# Substitutions in a minibinder against ThiS

The binder covered a largely hydrophobic surface of ThiS, a thiamine biosynthesis protein from Bacillota, made up of a strand face, neighbouring loops and the C-terminal tail. All structures and binding outcomes described here were computational predictions, and none was measured.

Target sequence: MKEVNIKLCIPFKSEYTNKNIKFEVESSEEFEKKLIEFFFHNNLKEMIDSKTGFIKNIFAYVCNEKVYHNIKEIKLNNKNDLTIFAYILGG

Starting binder, 63 residues: SLERIERFIRRAEAYLENTIRTMKEAKVSDEDIADVANRQIEFFPEELKEFIAQVEAEEAAAQ

Modelled complex:
Amino acid sequence: MKEVNIKLCIPFKSEYTNKNIKFEVESSEEFEKKLIEFFFHNNLKEMIDSKTGFIKNIFAYVCNEKVYHNIKEIKLNNKNDLTIFAYILGG
Amino acid sequence: SLERIERFIRRAEAYLENTIRTMKEAKVSDEDIADVANRQIEFFPEELKEFIAQVEAEEAAAQ
């Protein structure tokens, strides 16, 4: 099992900005699926592209001092601290 | 109103600053930080246009 601790630093839905979200997953594919499912069930559907069912390409993911622009590119360790930023400033 | 637009811009500026600060604290390279910030700046003109249009529509409906 791999542990992923997620901090959402997005400019909307402020109830999630100060929360840490924890998943335990066996693979990057399971991680992506769990994150999509979390967005659907937590009033964050706008983060999902309705045509593809995948997360929109408007986010940056910071993990291990690196920035990824697509969730599929993230290489997971046994323990991961991940911060998610949006390219939308939100105002 | 102009106040609502100014507040929208100030909040967007604060988020951009927070993004940069948080990535610096996470020891992300200056090159990668600049890339993220540039993408945020590229999206903002359209966000602002949409917000202004929303404000104008709300004010018109209130008359």

Two binder helices and their connecting loop formed the interface. Each variant was compared with the parent, meaning the best design up to that point.

## Along the target's tail

The first variant, Q40W, replaced a helix 2 glutamine that hydrogen-bonded to the backbone of target Ala86 and packed against Tyr87 and Leu89. Predicted binding was weaker. Tryptophan kept only the Tyr87 contact, suggesting that its bulk could not make up for a well-placed amide.

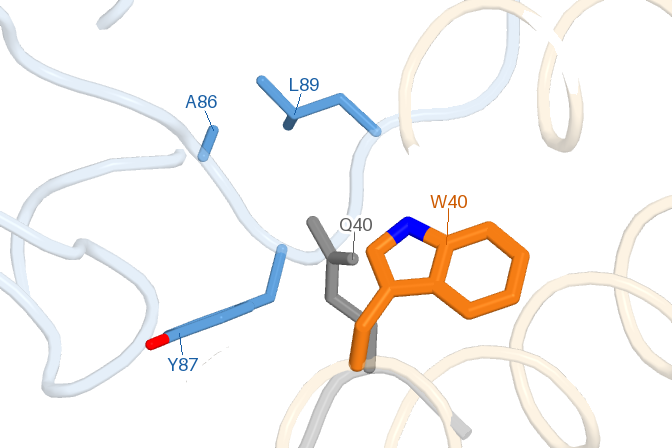
Q40W beside target Ala86, Tyr87 and Leu89, with the old side chain gray, the new one orange and target residues blue. Dashes in these pictures mark polar contacts in a single prediction; only those that persist from model to model count as bonds in the text.

A12G removed a helix 1 methyl group that rested on target Leu89. This was expected to enhance affinity, and the variant became the parent. Glycine hardly reached Leu89, but binder Phe8 now met it instead of the terminal glycines. That rearrangement may have helped, although glycine usually destabilizes helices.

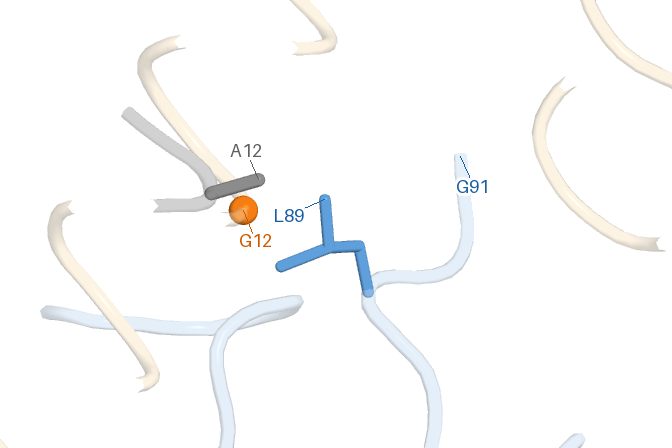
A12G with target Leu89 and Gly91.

F8L+F43L exchanged two aromatic rings: Phe8 against target Leu89, and Phe43 against Tyr87 and Ile88. Predicted binding was much weaker. Both leucines retained those partners, so the contacts did not explain the loss, and neither substitution could be blamed individually.

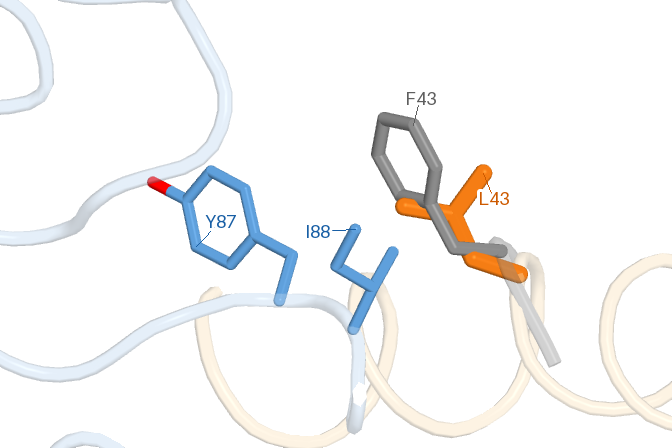
F43L, one of the paired substitutions, with target Tyr87 and Ile88.

G12W put the largest side chain where glycine had only grazed target Leu89. Predicted binding was stronger, and Trp12 was carried forward. The tryptophan also made little contact, though binder Arg11 gained packing on Leu89. Replacing glycine may have steadied the helix, but the contacts offered no clear explanation.

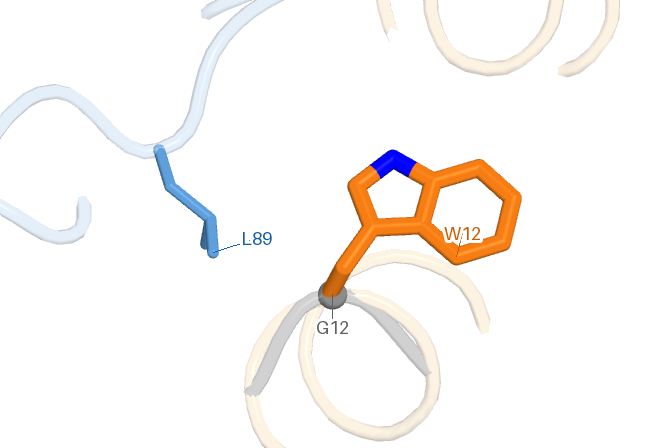
G12W near target Leu89.

## The strand face and the Tyr87 patch

A26H+F43L changed an alanine at the end of helix 1, scarcely touching target Glu65, together with the phenylalanine on Tyr87 and Ile88. The pair was expected to reduce affinity. His26 reached target Val62 and hydrogen-bonded to Thr83, while Leu43 kept both partners. With F43L now in two unfavorable pairs, loss of the ring was a plausible but unisolated cause.

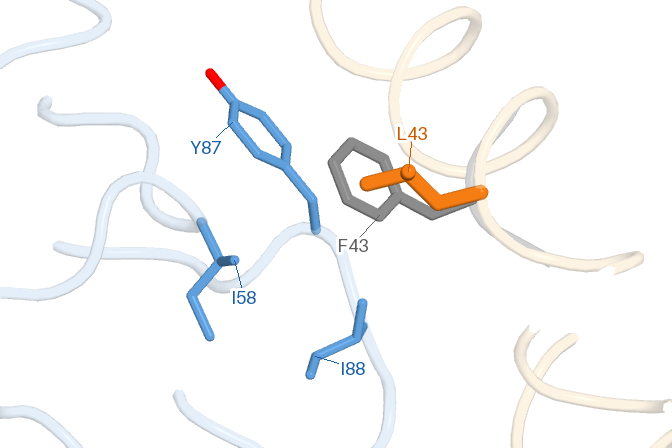
F43L, here paired with A26H, near target Ile58, Tyr87 and Ile88.

In D32I, a helix 2 aspartate lying against target Val67 became hydrophobic. Predicted binding weakened. Isoleucine touched Glu65 and Lys66 as well as Val67, but binder Met23 lost Val62, and Lys27 and Val28 lost Glu65. The branched side chain may have displaced its neighbours at this charged edge.

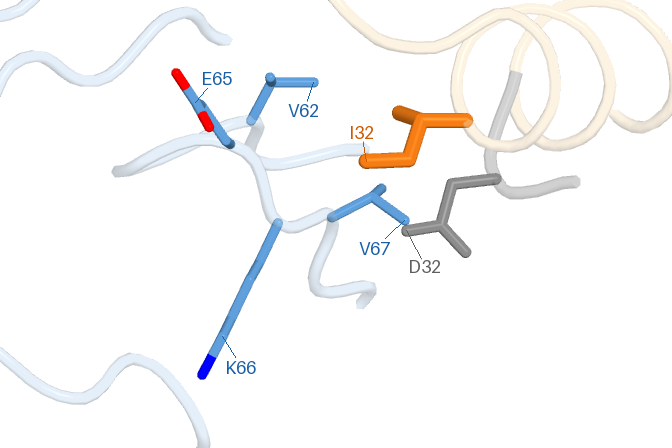
D32I among target Val62, Glu65, Lys66 and Val67.

F43A cut the ring on target Tyr87 and Ile88 back to a methyl group. The variant was predicted to bind more weakly. Alanine barely reached Tyr87, and binder Arg39 lost that residue too. New helix 1 contacts with Ile88 apparently could not replace the ring's broad hydrophobic surface.

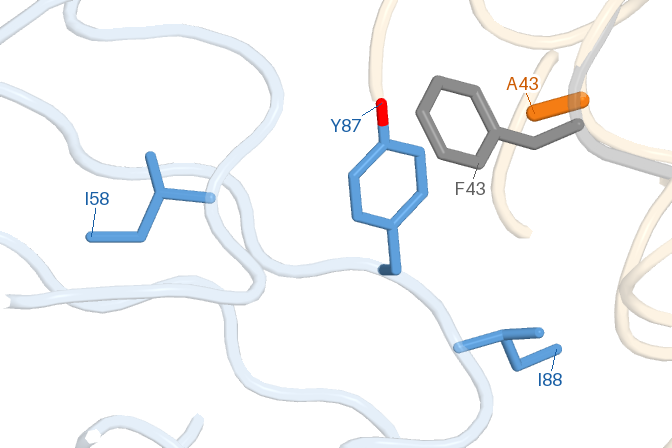
F43A with target Ile58, Tyr87 and Ile88.

## The target's exposed backbone

Y15W+E47R altered two hydrogen-bonding residues. Binder Tyr15 had bonded to the backbone of target Cys9 and Ala86 and packed on Cys9, Pro11 and Leu89. Glu47 had bonded to the backbone of Leu89 and Gly90 and packed on Ile88 and Leu89.

A large reduction in affinity was predicted. Trp15 lost both hydrogen bonds and the Pro11 contact, while Arg47 retained only the Leu89 bond and Ile88 packing. A tyrosine hydroxyl can both donate and accept hydrogen bonds, and a carboxylate suits backbone NH groups. Losing that pairing probably mattered, though the two effects could not be separated.

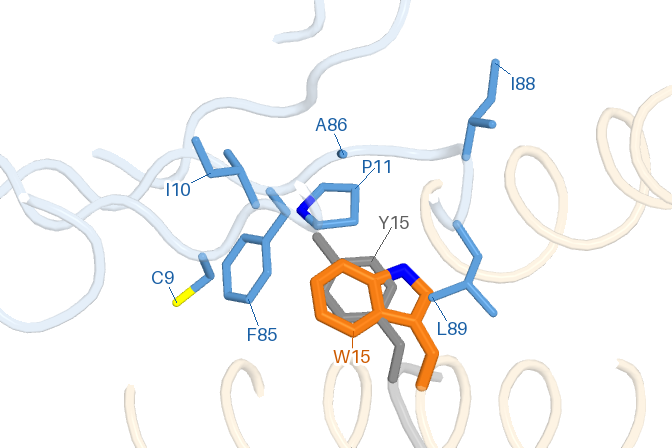
Y15W, made with E47R, among target Cys9, Ile10, Pro11, Phe85, Ala86, Ile88 and Leu89.

## The two ends of helix 1

F8L+A26L replaced the phenylalanine on target Leu89 and the alanine that just brushed Glu65. Predicted binding was stronger, and both substitutions entered the parent. Leu8 stayed on Leu89, while Leu26 reached Val62, Thr83 and Phe85 on the strand face. Covering this mostly nonpolar patch was the likeliest benefit, although A26L was never tried alone.

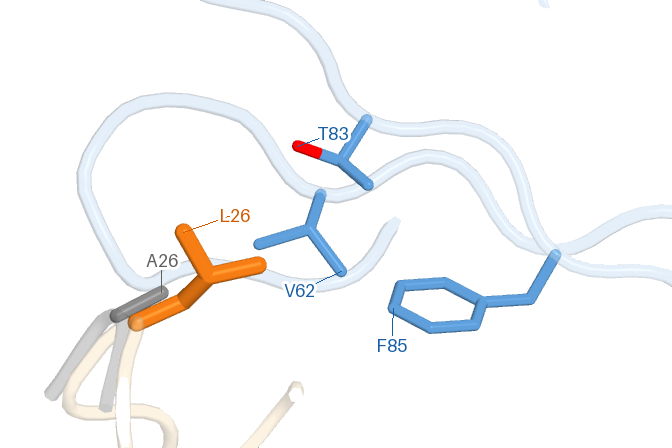
A26L, made with F8L, against target Val62, Thr83 and Phe85.

L8I+K27E changed the leucine on target Leu89 and a loop lysine resting against Glu65. These substitutions were expected to reduce affinity sharply. Ile8 all but lost Leu89, and Glu27 brought a negative charge close to Glu65. Poorer packing, repulsion or both could have been responsible.

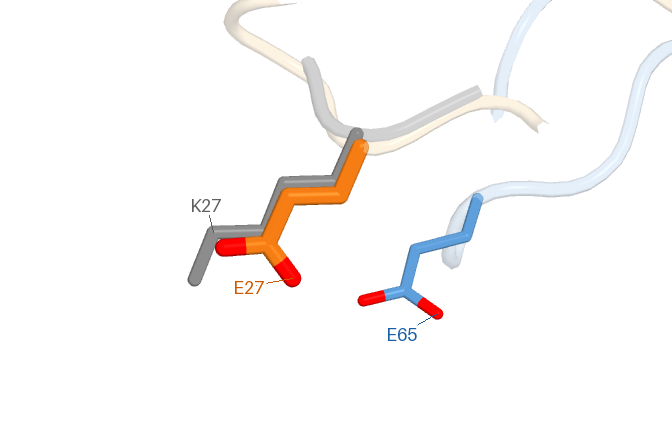
K27E, made with L8I, beside target Glu65.

W12I replaced a tryptophan that, in this parent, packed against target Leu89. Predicted binding was far weaker. Isoleucine also touched Leu89, but binder Leu8 no longer did. Since both glycine and tryptophan had been favorable here, size alone was no explanation. Branching close to the backbone may have disturbed the helix or its neighbours' packing.

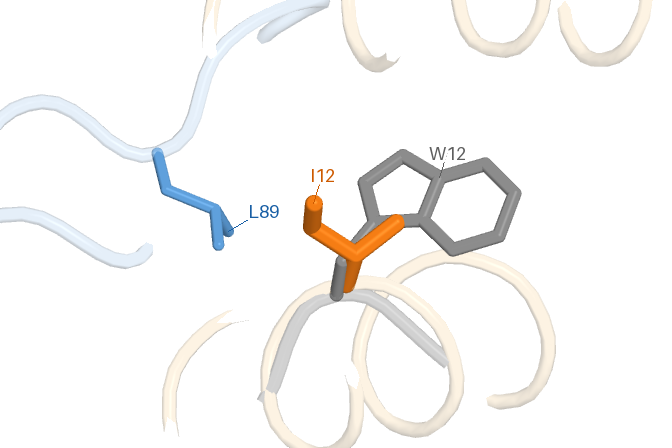
W12I next to target Leu89.

R11W+L26H replaced an arginine that only skirted target Pro11, Leu89 and Gly90, and the leucine covering Val62, Thr83 and Phe85. The prediction was for weaker binding. Trp11 gained packing on Pro11, but His26 retained only Val62. The more polar histidine probably suited this patch less well, though a cost from Trp11 remained possible.

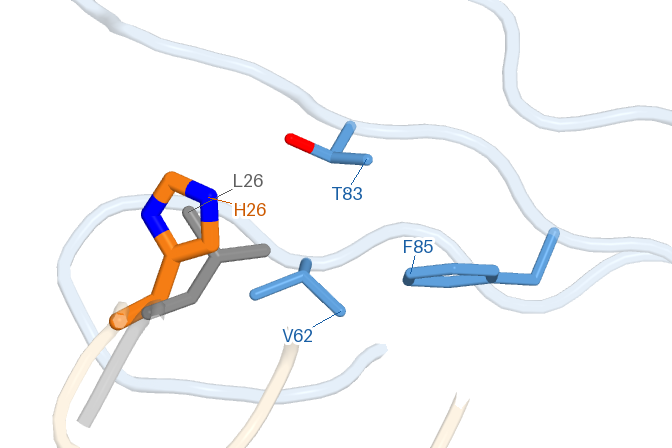
L26H, made with R11W, near target Val62, Thr83 and Phe85.

## Charged residues around the rim

R39G removed a helix 2 side chain that lay against target His69 and Tyr87. Predicted affinity fell steeply. Glycine made almost no contact and the binder shifted, losing the hydrogen bond from its Asp35 to His69, along with Gln40's packing on Tyr87 and Leu8's on Leu89. The long side chain had probably braced the pose, and glycine may also have loosened the helix.

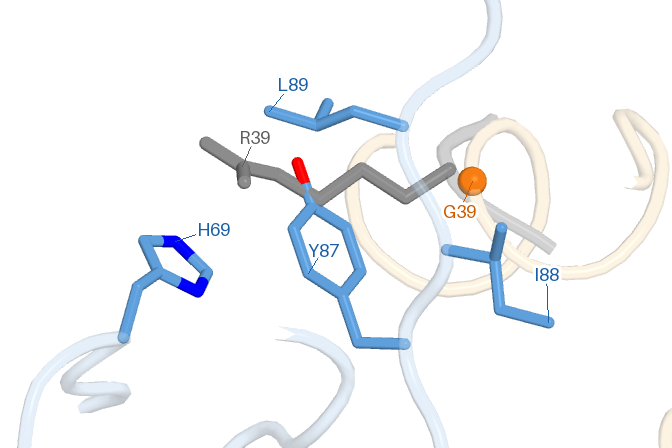
R39G with target His69, Tyr87, Ile88 and Leu89.

K27R preserved the positive charge of the lysine touching target Glu65. Predicted binding was about the same, so the parent was kept. Arginine formed a salt bridge with Glu65, but such pairs often add little at a surface because they must compete with water.

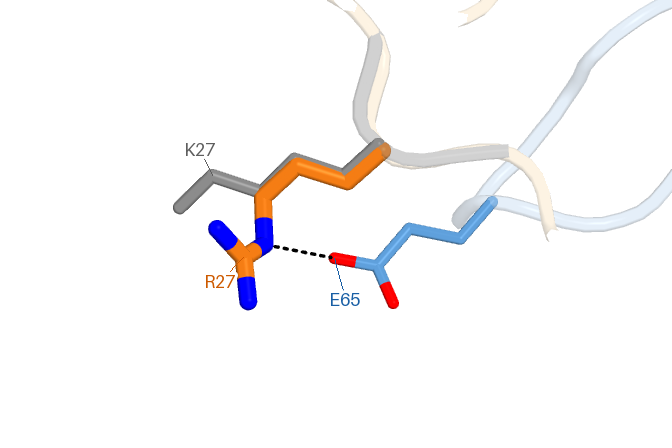
K27R beside target Glu65.

R39K was another conservative exchange, at the arginine on target His69 and Tyr87. Expected affinity hardly changed, and the parent stayed. Lysine lost His69 but still packed on Tyr87. Taken with the glycine result, this suggested that a long side chain against Tyr87 mattered more than arginine's particular head group.

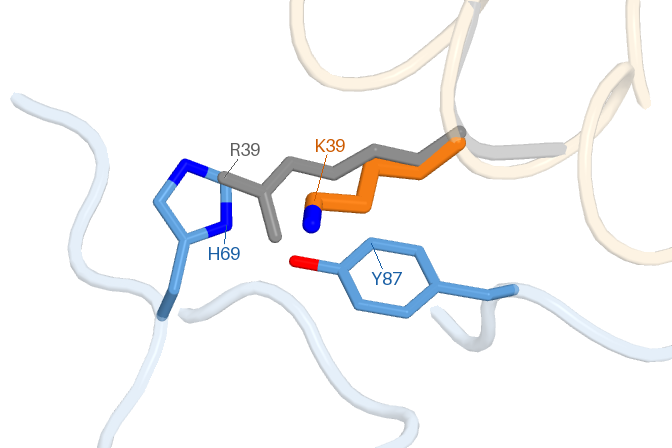
R39K with target His69 and Tyr87.

R11M removed the charge from the arginine loosely adjoining target Pro11, Leu89 and Gly90. It left predicted binding essentially unchanged and was not retained. Methionine only grazed Leu89, consistent with a peripheral position.

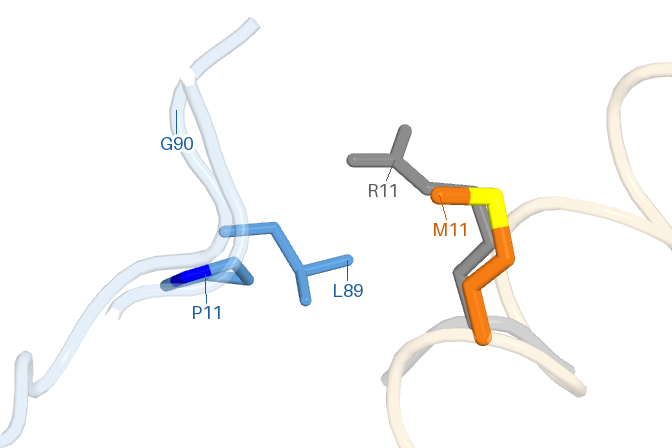
R11M near target Pro11, Leu89 and Gly90.

## What ThiS wants from a binder

The best design came from F8L+A26L and differed from the start by F8L+A12W+A26L, with position 12 having passed through glycine. Its modelled interface was confident, and its predicted binding was much stronger than the starting design's.

Final binder: SLERIERLIRRWEAYLENTIRTMKELKVSDEDIADVANRQIEFFPEELKEFIAQVEAEEAAAQ

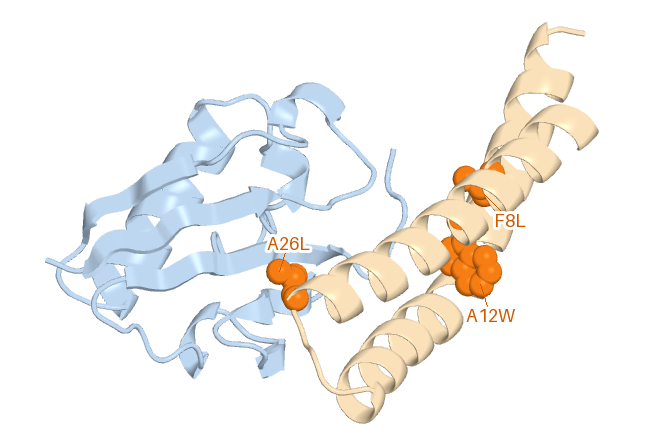
The final complex, with the target pale blue, the binder pale orange and side chains that differ from the start shown as orange spheres.

The predictions favored hydrophobic cover on both the strand face and the tail. Binder Leu26 lay over target Val62, Thr83 and Phe85, with the untested Thr19, Thr22 and Met23 also on Phe85. Leu8 and Trp12 met target Leu89. Target Tyr87 was best served by a large ring at binder position 43 and a long side chain, arginine or lysine, at 39.

They also favored keeping polar partners for the target's backbone: binder Tyr15 for Cys9 and Ala86, Gln40 for Ala86, and Glu47 for Leu89 and Gly90. Binder position 27 accepted either lysine or arginine, and position 11 tolerated methionine.

The predictions argued against isoleucine at binder positions 12 and 32, tryptophan at 40, glycine at 39 and alanine at 43. On evidence from paired substitutions only, they also discouraged isoleucine at 8, tryptophan at 11 or 15, histidine at 26, leucine at 43, arginine at 47 and a negative charge at 27 facing target Glu65.